User: My target is a type II toxin-antitoxin system RelE/ParE family toxin from Sphingomonas, and my binder is a nanobody, numbered sequentially along its chain.

Target: MGASGGDQAALAGRTRPVKVRWSARATADVQRLWLFAADRDIGLAERLEDELRQRAELLAAFPNMGRRISDNGHREISLVNLQCILRYRLADDVILIIRVHHARENRETP

Starting design: DVQLVESGGGLVQAGGSLRVSCAASGRTSSIFAMGWFRQAPGKEREFVAAIRWSNGSAYYADSVKGRFTISRDSAKNTVYLQMNSLKPEDTAVYYCAAKTASYVGGELIINRDDYWGQGTQVTVSS

In silico complex, binder last:
Amino acid sequence: MGASGGDQAALAGRTRPVKVRWSARATADVQRLWLFAADRDIGLAERLEDELRQRAELLAAFPNMGRRISDNGHREISLVNLQCILRYRLADDVILIIRVHHARENRETP
Amino acid sequence: DVQLVESGGGLVQAGGSLRVSCAASGRTSSIFAMGWFRQAPGKEREFVAAIRWSNGSAYYADSVKGRFTISRDSAKNTVYLQMNSLKPEDTAVYYCAAKTASYVGGELIINRDDYWGQGTQVTVSS
Repeated sequence: MGASGGDQAALAGRTRPVKVRWSARATADVQRLWLFAADRDIGLAERLEDELRQRAELLAAFPNMGRRISDNGHREISLVNLQCILRYRLADDVILIIRVHHARENRETP
Repeated sequence: DVQLVESGGGLVQAGGSLRVSCAASGRTSSIFAMGWFRQAPGKEREFVAAIRWSNGSAYYADSVKGRFTISRDSAKNTVYLQMNSLKPEDTAVYYCAAKTASYVGGELIINRDDYWGQGTQVTVSS
């Protein structure tokens, strides 16, 4: 157990990972959206997952890029290419993805 | 450490266009993403646009979508913000930001430190 970890301790002080976590509801949201996409084109479904992951990583880099949508610290970003909205919140060093839902065209009814 | 220097700000008429640039130097090989933020007098700094360095994927604030374009030149370690159809509300100091990261054991580890430039003034007259 004696560790020669002096270098690791010094690095840990500067390089803590910003973690992205997905709620159970957001995971179910992604599965539902994946199935919708896969029913049309399996390649589209695979791109959906990849793009959601990449956007989550960008959020970890710039956590305040989404607009605030409520008093409880929730924020949203629009993924126009996927017609999806990603709702998240910040907790210490964690980005928690709360929901992923489709931006339906019906929401724009005059 | 990464150093960021903005340039290209100035005075422009409403409806006009302007391009600002941000050159990164120093330890640029680990840049993961770069972005633009802005701050008008008496307001908090707000997000404008960000770009993922590896593939150029971009995201924009709602207030600038369709008018602003972020892009990068990876060979020059430079990010650009092309601002079209400018409005007086776009008047602000524009700040460049960078975030570094690396993969360790296949996991993305993002540096907690943010790197910022000193800003460049953009003024849009009515």

How does the binder sit?

Advisor: Every structure and binding effect here is computed, not measured. The binder's A33, F37, A50 and K99 surround target F62, while its F47 and Y59 cover target M65. CDR2 runs along a target helix, where binder R52 forms a salt bridge with E57. CDR3 reaches across to target R16 and P17.

User: Does S57→F/A58→S improve recognition of the target?

Advisor: Yes, predicted recognition improves, and this variant becomes the parent sequence. In CDR2, S57 gives up a hydrogen bond to target R55, but the new ring lies against target E51, Q54 and R55. Even polar side chains have carbon stems that a ring can cover, which may explain the gain. Binder position 58 keeps its backbone hydrogen bond to R55, and binder R52 no longer sits near the like charge of target R53. Neither swap can take sole credit.

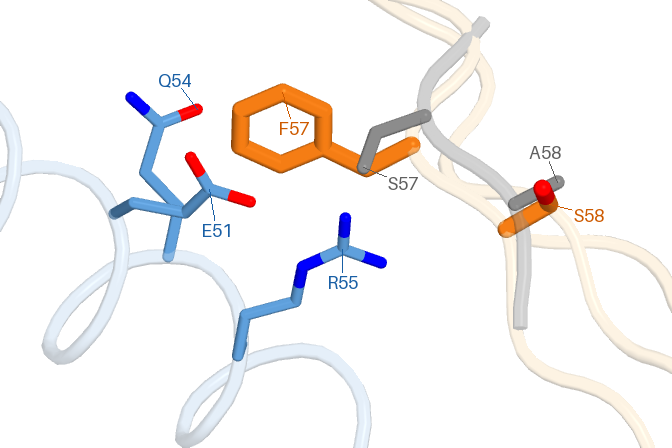
S57→F/A58→S beside target E51, Q54 and R55, with old side chains gray, new ones orange and target residues blue. Throughout, dashed lines are the polar contacts of just the one model drawn; the description keeps to bonds found in a majority of the models.

User: Does the G35→N variant bind more tightly than the parent sequence?

Advisor: No, predicted binding is much weaker. G35, in CDR1, only grazes target F62. Asparagine presses against that ring, and binder F37 loses its own contact with it. The glycine probably leaves room for F62, and a polar amide is a poor partner for an aromatic ring in a buried spot.

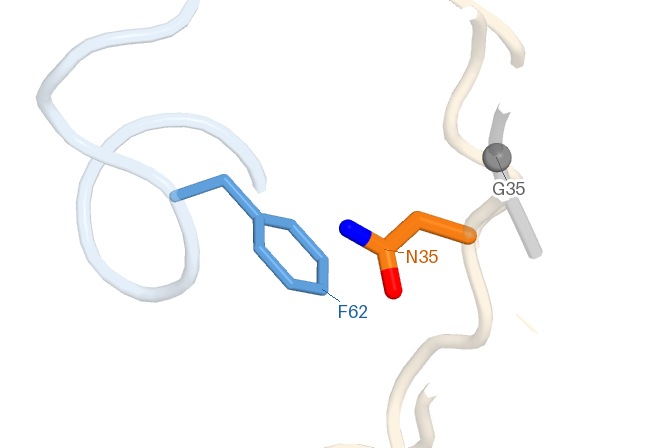
G35→N beside target F62.

User: Would you class binding after A50→R as increased, decreased or unchanged?

Advisor: Sharply decreased, in the prediction. The small A50 of CDR2 rests against target F62. With arginine there, the model cannot place the binder reliably, so there are no new contacts to read. A long, charged side chain probably does not fit this hydrophobic space.

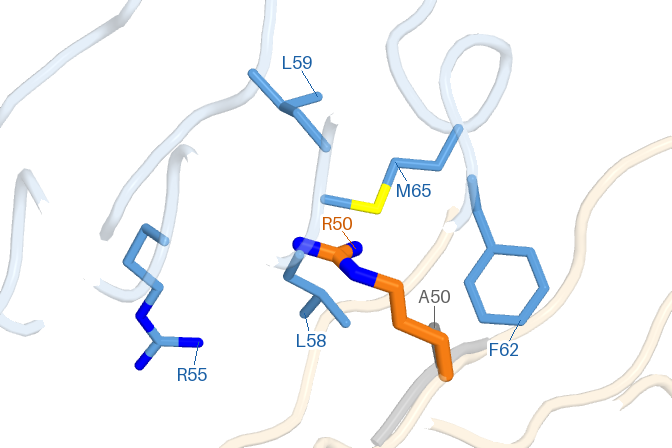
A50→R laid onto the parent sequence's pose, with target R55, L58, L59, F62 and M65.

User: Is F32→H/K99→L worth synthesizing if my goal is tighter binding?

Advisor: No, it is expected to bind far worse. In the parent sequence, F32 of CDR1 lies against target E57 and A61, and K99 of CDR3 against A61 and F62. The variant has no dependable docked arrangement. Histidine is more polar than phenylalanine, and leucine is branched and uncharged, but which change does the harm is unresolved.

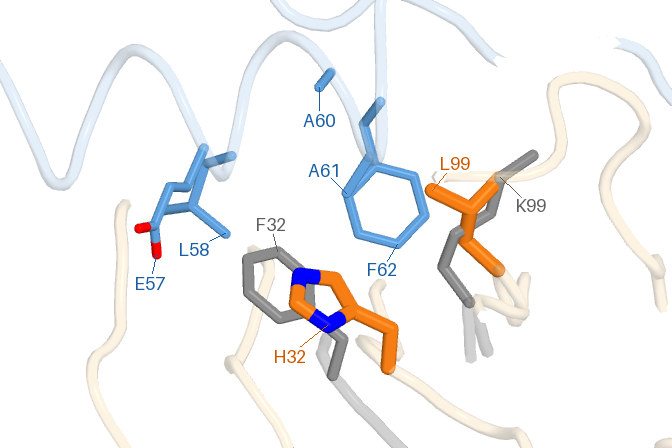
F32→H/K99→L with target E57, L58, A60, A61 and F62.

User: In your opinion, does Y59→L push affinity up or down?

Advisor: Down, as modelled. Y59, in CDR2, covers target M65 and I77 and hydrogen-bonds to the backbone of S78. Leucine keeps the first two contacts and adds target R55, L58 and L79, but has no hydroxyl for that bond. Touching more residues apparently does not make up for losing the ring and its polar anchor.

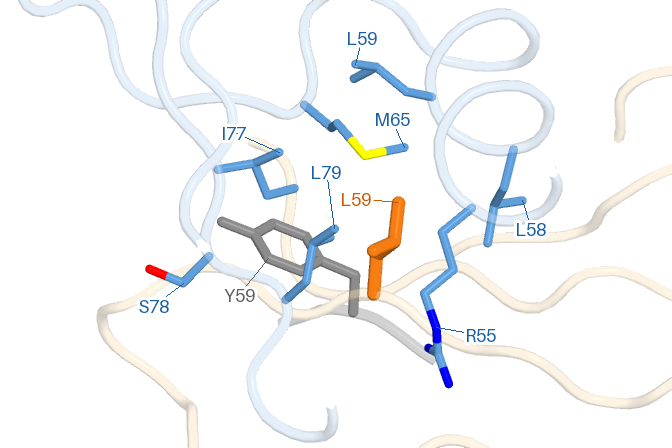
Y59→L with target R55, L58, M65, I77, S78 and L79.

User: Does R52→L disrupt association with the target?

Advisor: Yes, predicted association is severely disrupted. R52, in CDR2, leans on target Q54 and pairs with E57. Leucine touches target Q54, E57 and L58, but cannot form a salt bridge. Covering an acidic group while removing its partner is probably costly.

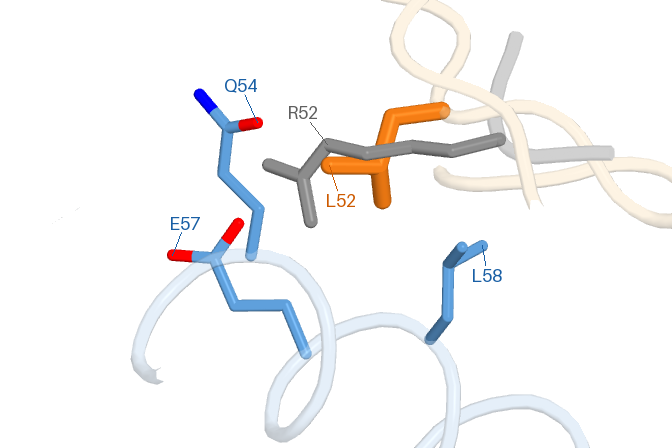
R52→L with target Q54, E57 and L58.

User: Does R52→H/Y59→I give better recognition?

Advisor: No, predicted recognition worsens. Binder H52 replaces the salt bridge to target E57 with a hydrogen bond and touches target L58. Binder I59 meets the same residues as leucine did and likewise loses the bond to target S78. The drop is smaller than with R52→L alone, which suggests that keeping a polar partner for E57 helps, though the second swap clouds the comparison.

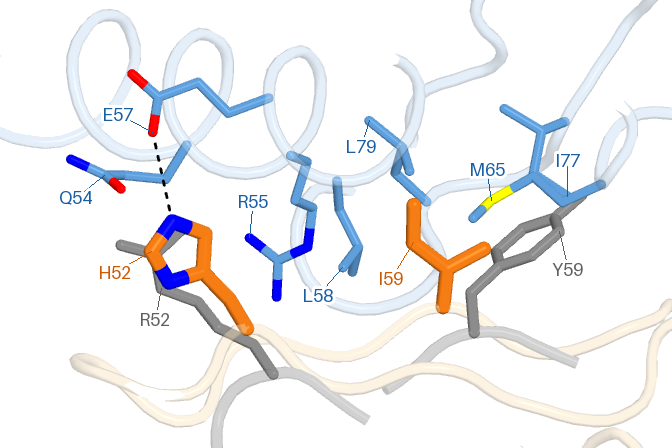
R52→H/Y59→I with target Q54, R55, E57, L58, M65 and I77.

User: Is binding tighter with A97→F than with the parent sequence?

Advisor: No, computed binding is essentially unchanged, so the swap is not kept. A97, at the base of CDR3, just brushes target F62, whereas phenylalanine makes full contact. Binder F47 also gains contact with F62, and binder F32 with target L58. There seems to be room for a ring here, but the contacts do not explain why it brings no benefit.

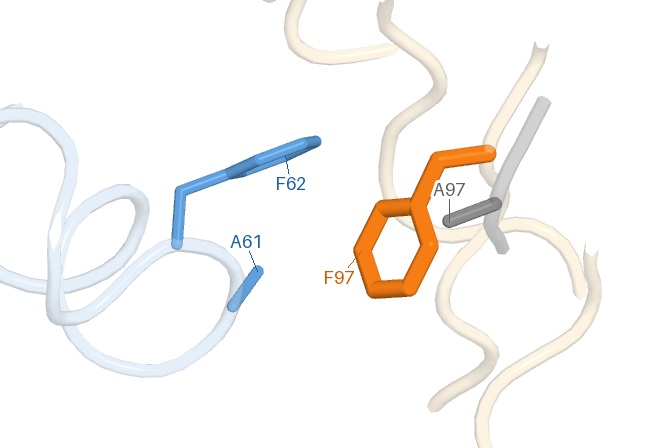
A97→F beside target A61 and F62.

User: How would you classify the effect of F57→A/K99→V on binding?

Advisor: Predicted binding is decreased. Alanine gives up the ring's coverage of target E51, Q54 and R55, and only skims R55 and L58. Binder V99 still meets target A61 and F62, as lysine does, while binder R112 loses contact with target R16. The missing ring is a plausible cause, consistent with the first step, but the valine may contribute.

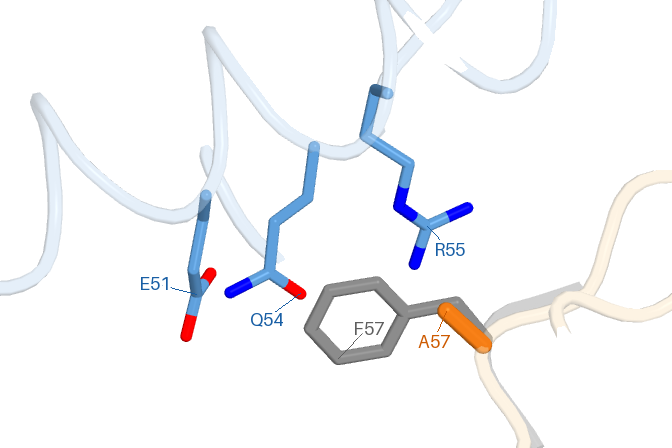
F57→A with target E51, Q54 and R55.

User: Would A101→G be worth making for tighter binding?

Advisor: Likely yes: predicted binding improves, and this becomes the parent sequence. Neither residue at this CDR3 position holds a steady contact with the target. Elsewhere, however, binder Y103 gains a hydrogen bond to target E57, binder I110 forms a backbone-to-backbone bond with target V18, and binder A50 reaches target L58. Glycine allows backbone angles that alanine disfavors, so it may let the loop settle more closely.

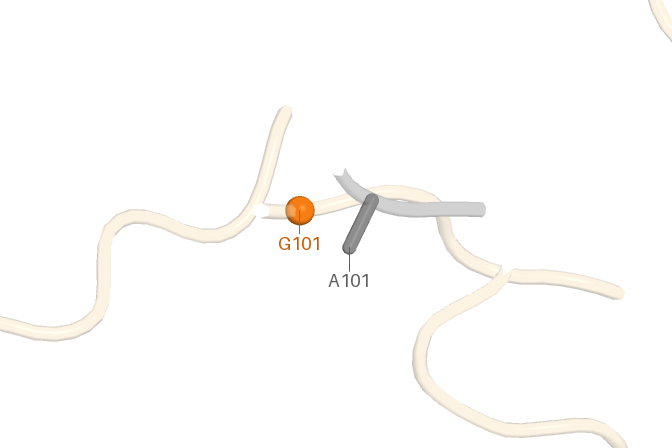
A101→G, with no target residue close enough to be drawn.

User: Which way does R112→G/D114→G move affinity?

Advisor: Up, by the prediction, and both swaps join the parent sequence. R112, in CDR3, touches target R16, V18 and D93 and hydrogen-bonds to the backbones of R16 and D92. Glycine instead binds R16 through its own backbone. Binder D113 gains a salt bridge with R16, and binder K99 a hydrogen bond to the backbone of target A61. Position 114 has no steady contact before or after. Removing a bulky positive group beside R16 may let the loop approach, although neither swap is tested alone.

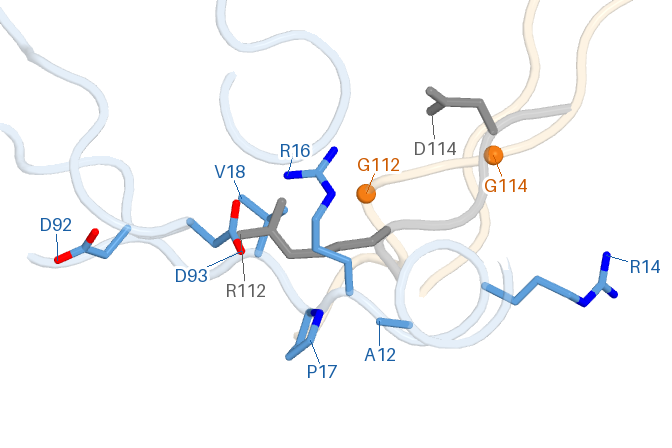
R112→G/D114→G with target R16, P17, V18, D92 and D93.

User: Is association disrupted by R52→T/N55→K?

Advisor: Yes, heavily, in the model. Binder T52 hydrogen-bonds to target Q54 but loses the salt bridge to E57. Binder K55, also in CDR2, trades asparagine's hydrogen bond to Q54 for a salt bridge with target D50. CDR3 also loses its backbone pairing with target R16 and V18, and the salt bridge from binder D113. The new charge pair apparently cannot offset these losses.

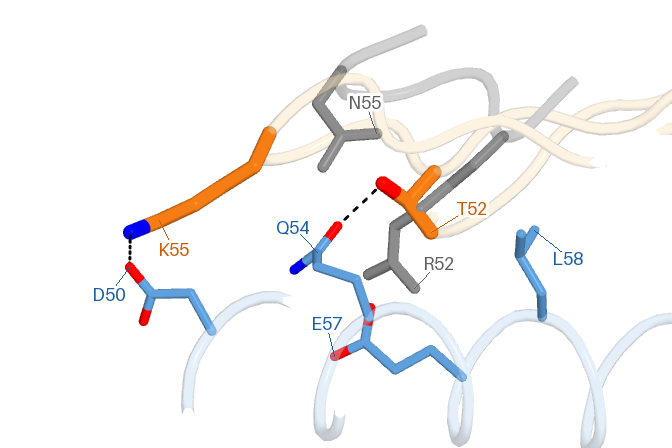
R52→T/N55→K with target D50, Q54, E57 and L58.

User: Does the binder recognize the target better with S58→W/Y59→T?

Advisor: No, predicted recognition is far worse. Binder W58 makes only glancing contacts and loses the backbone bond to target R55. Binder T59 hydrogen-bonds to R55 and still touches target M65 and I77, but the bond to S78 is gone. Binder R52 also ends up near target R53, a like charge. Together the swaps seem to unseat CDR2.

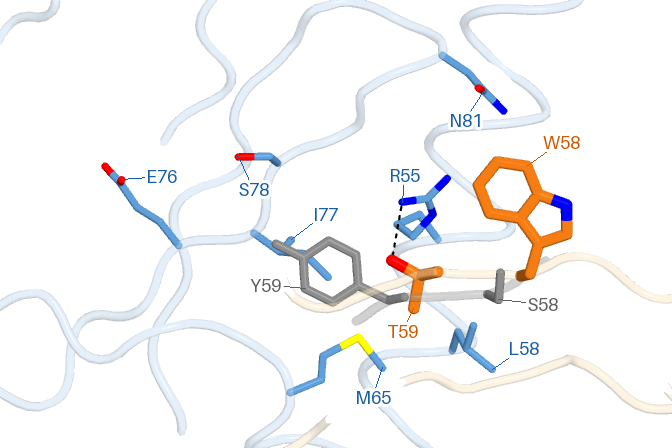
S58→W/Y59→T with target R55, L58, M65, I77, S78 and N81.

User: Does A50→G/E107→K bind more tightly than the parent sequence?

Advisor: No, predicted binding is about the same, and the parent sequence stays. Glycine loosens the binder's contact with target L58 and F62, while binder A33 gains contact with F62. In CDR3, E107 touches target K19 and pairs with R21, whereas lysine makes no lasting contact. That salt bridge looks dispensable, unless the two swaps offset each other.

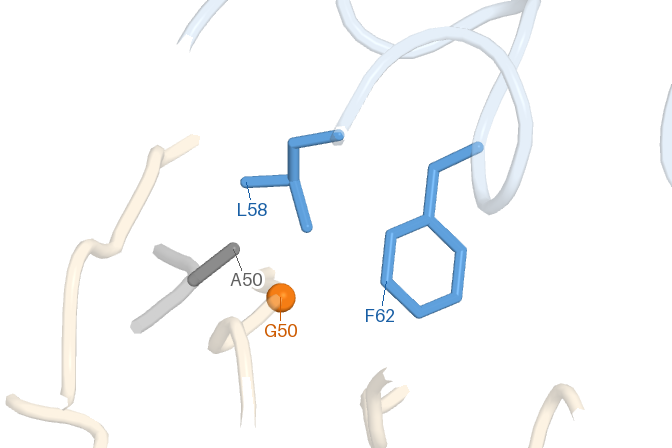
A50→G with target L58 and F62.

User: With A50→Y/E107→D, is binding increased, decreased or unchanged?

Advisor: Greatly decreased, as computed. The model finds no trustworthy placement for this variant. Aspartate retains the charge of binder E107, whereas tyrosine puts a large ring where alanine meets target L58 and F62. Given the result with arginine at binder position 50, crowding is the likelier cause, though this step does not isolate it.

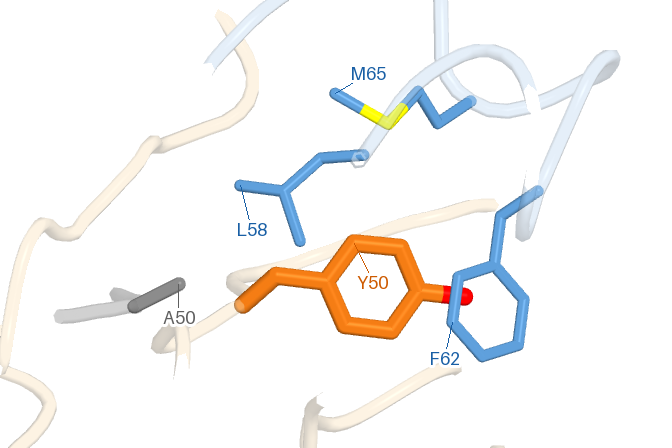
A50→Y with target L58, F62 and M65.

User: If I want tighter binding, should I synthesize Y59→D/Y115→F?

Advisor: No, it is predicted to bind worse. Binder D59 forms a salt bridge with target R55 and still touches M65, but loses I77 and S78. Binder R52 also lets go of target Q54, and binder D113 of target R16. Position 115, in CDR3, has no steady contact either way, which points toward the loss of Y59 as the cause.

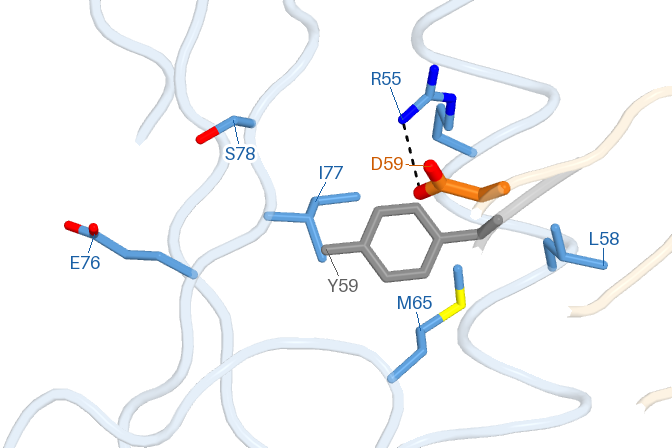
Y59→D with target R55, L58, M65, I77 and S78.

User: What is your view of Y59→P/D113→K: affinity up or down?

Advisor: Steeply down, according to the model. Proline touches target R55, L58 and M65, but not I77 or S78, and its constrained backbone may distort the CDR2 strand. Binder K113 loses the salt bridge with target R16 and presents a like charge instead. Either swap could be harmful.

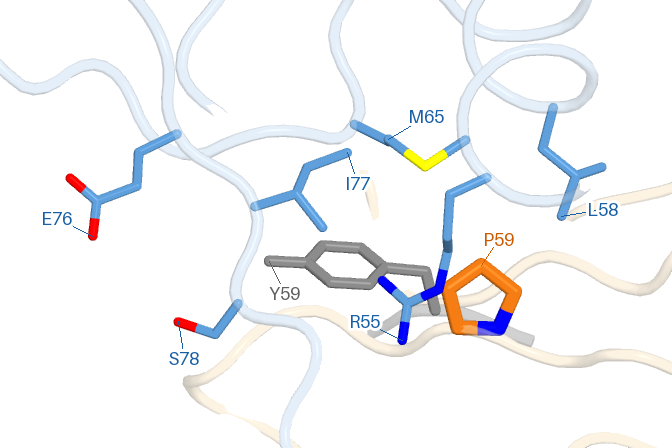
Y59→P with target R55, L58, M65, I77 and S78.

User: Which design comes out best, and what does this target want?

Advisor: The best carries S57→F/A58→S/A101→G/R112→G/D114→G. It is predicted to bind far better than the starting design, with a confidently modelled interface.

Final design: DVQLVESGGGLVQAGGSLRVSCAASGRTSSIFAMGWFRQAPGKEREFVAAIRWSNGFSYYADSVKGRFTISRDSAKNTVYLQMNSLKPEDTAVYYCAAKTGSYVGGELIINGDGYWGQGTQVTVSS

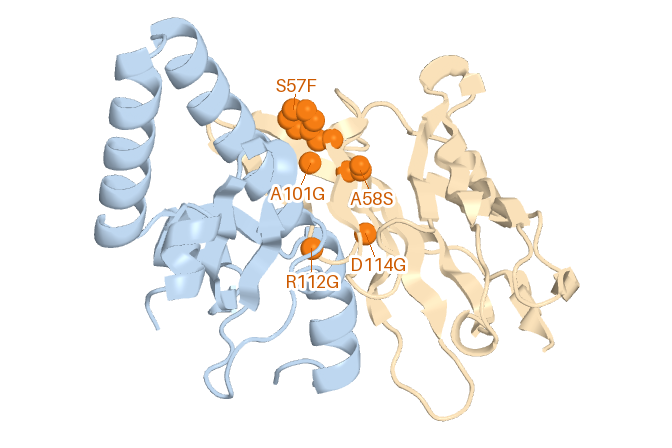
The whole final complex, with the target pale blue, the binder pale orange and side chains that differ from the start as orange spheres.

The predictions favor leaving room for target F62, with glycine at binder position 35 and a small residue at 50, amid contacts from binder F32, F37, F47 and K99. Along the target helix, they favor binder R52 paired with E57 and, on evidence from paired swaps, a ring at binder position 57. Tyrosine is preferred at binder position 59, where it covers target M65 and I77 and bonds to S78; every variant replacing it fares worse.

In CDR3, they favor glycine at 101 and the glycine pair at 112 and 114, with the loop's backbone bonded to target R16 and V18 and binder D113 facing R16. They disfavor bulky or polar groups at binder positions 35 and 50, leaving target E57 without its salt bridge, and giving up these anchors for extra contacts elsewhere.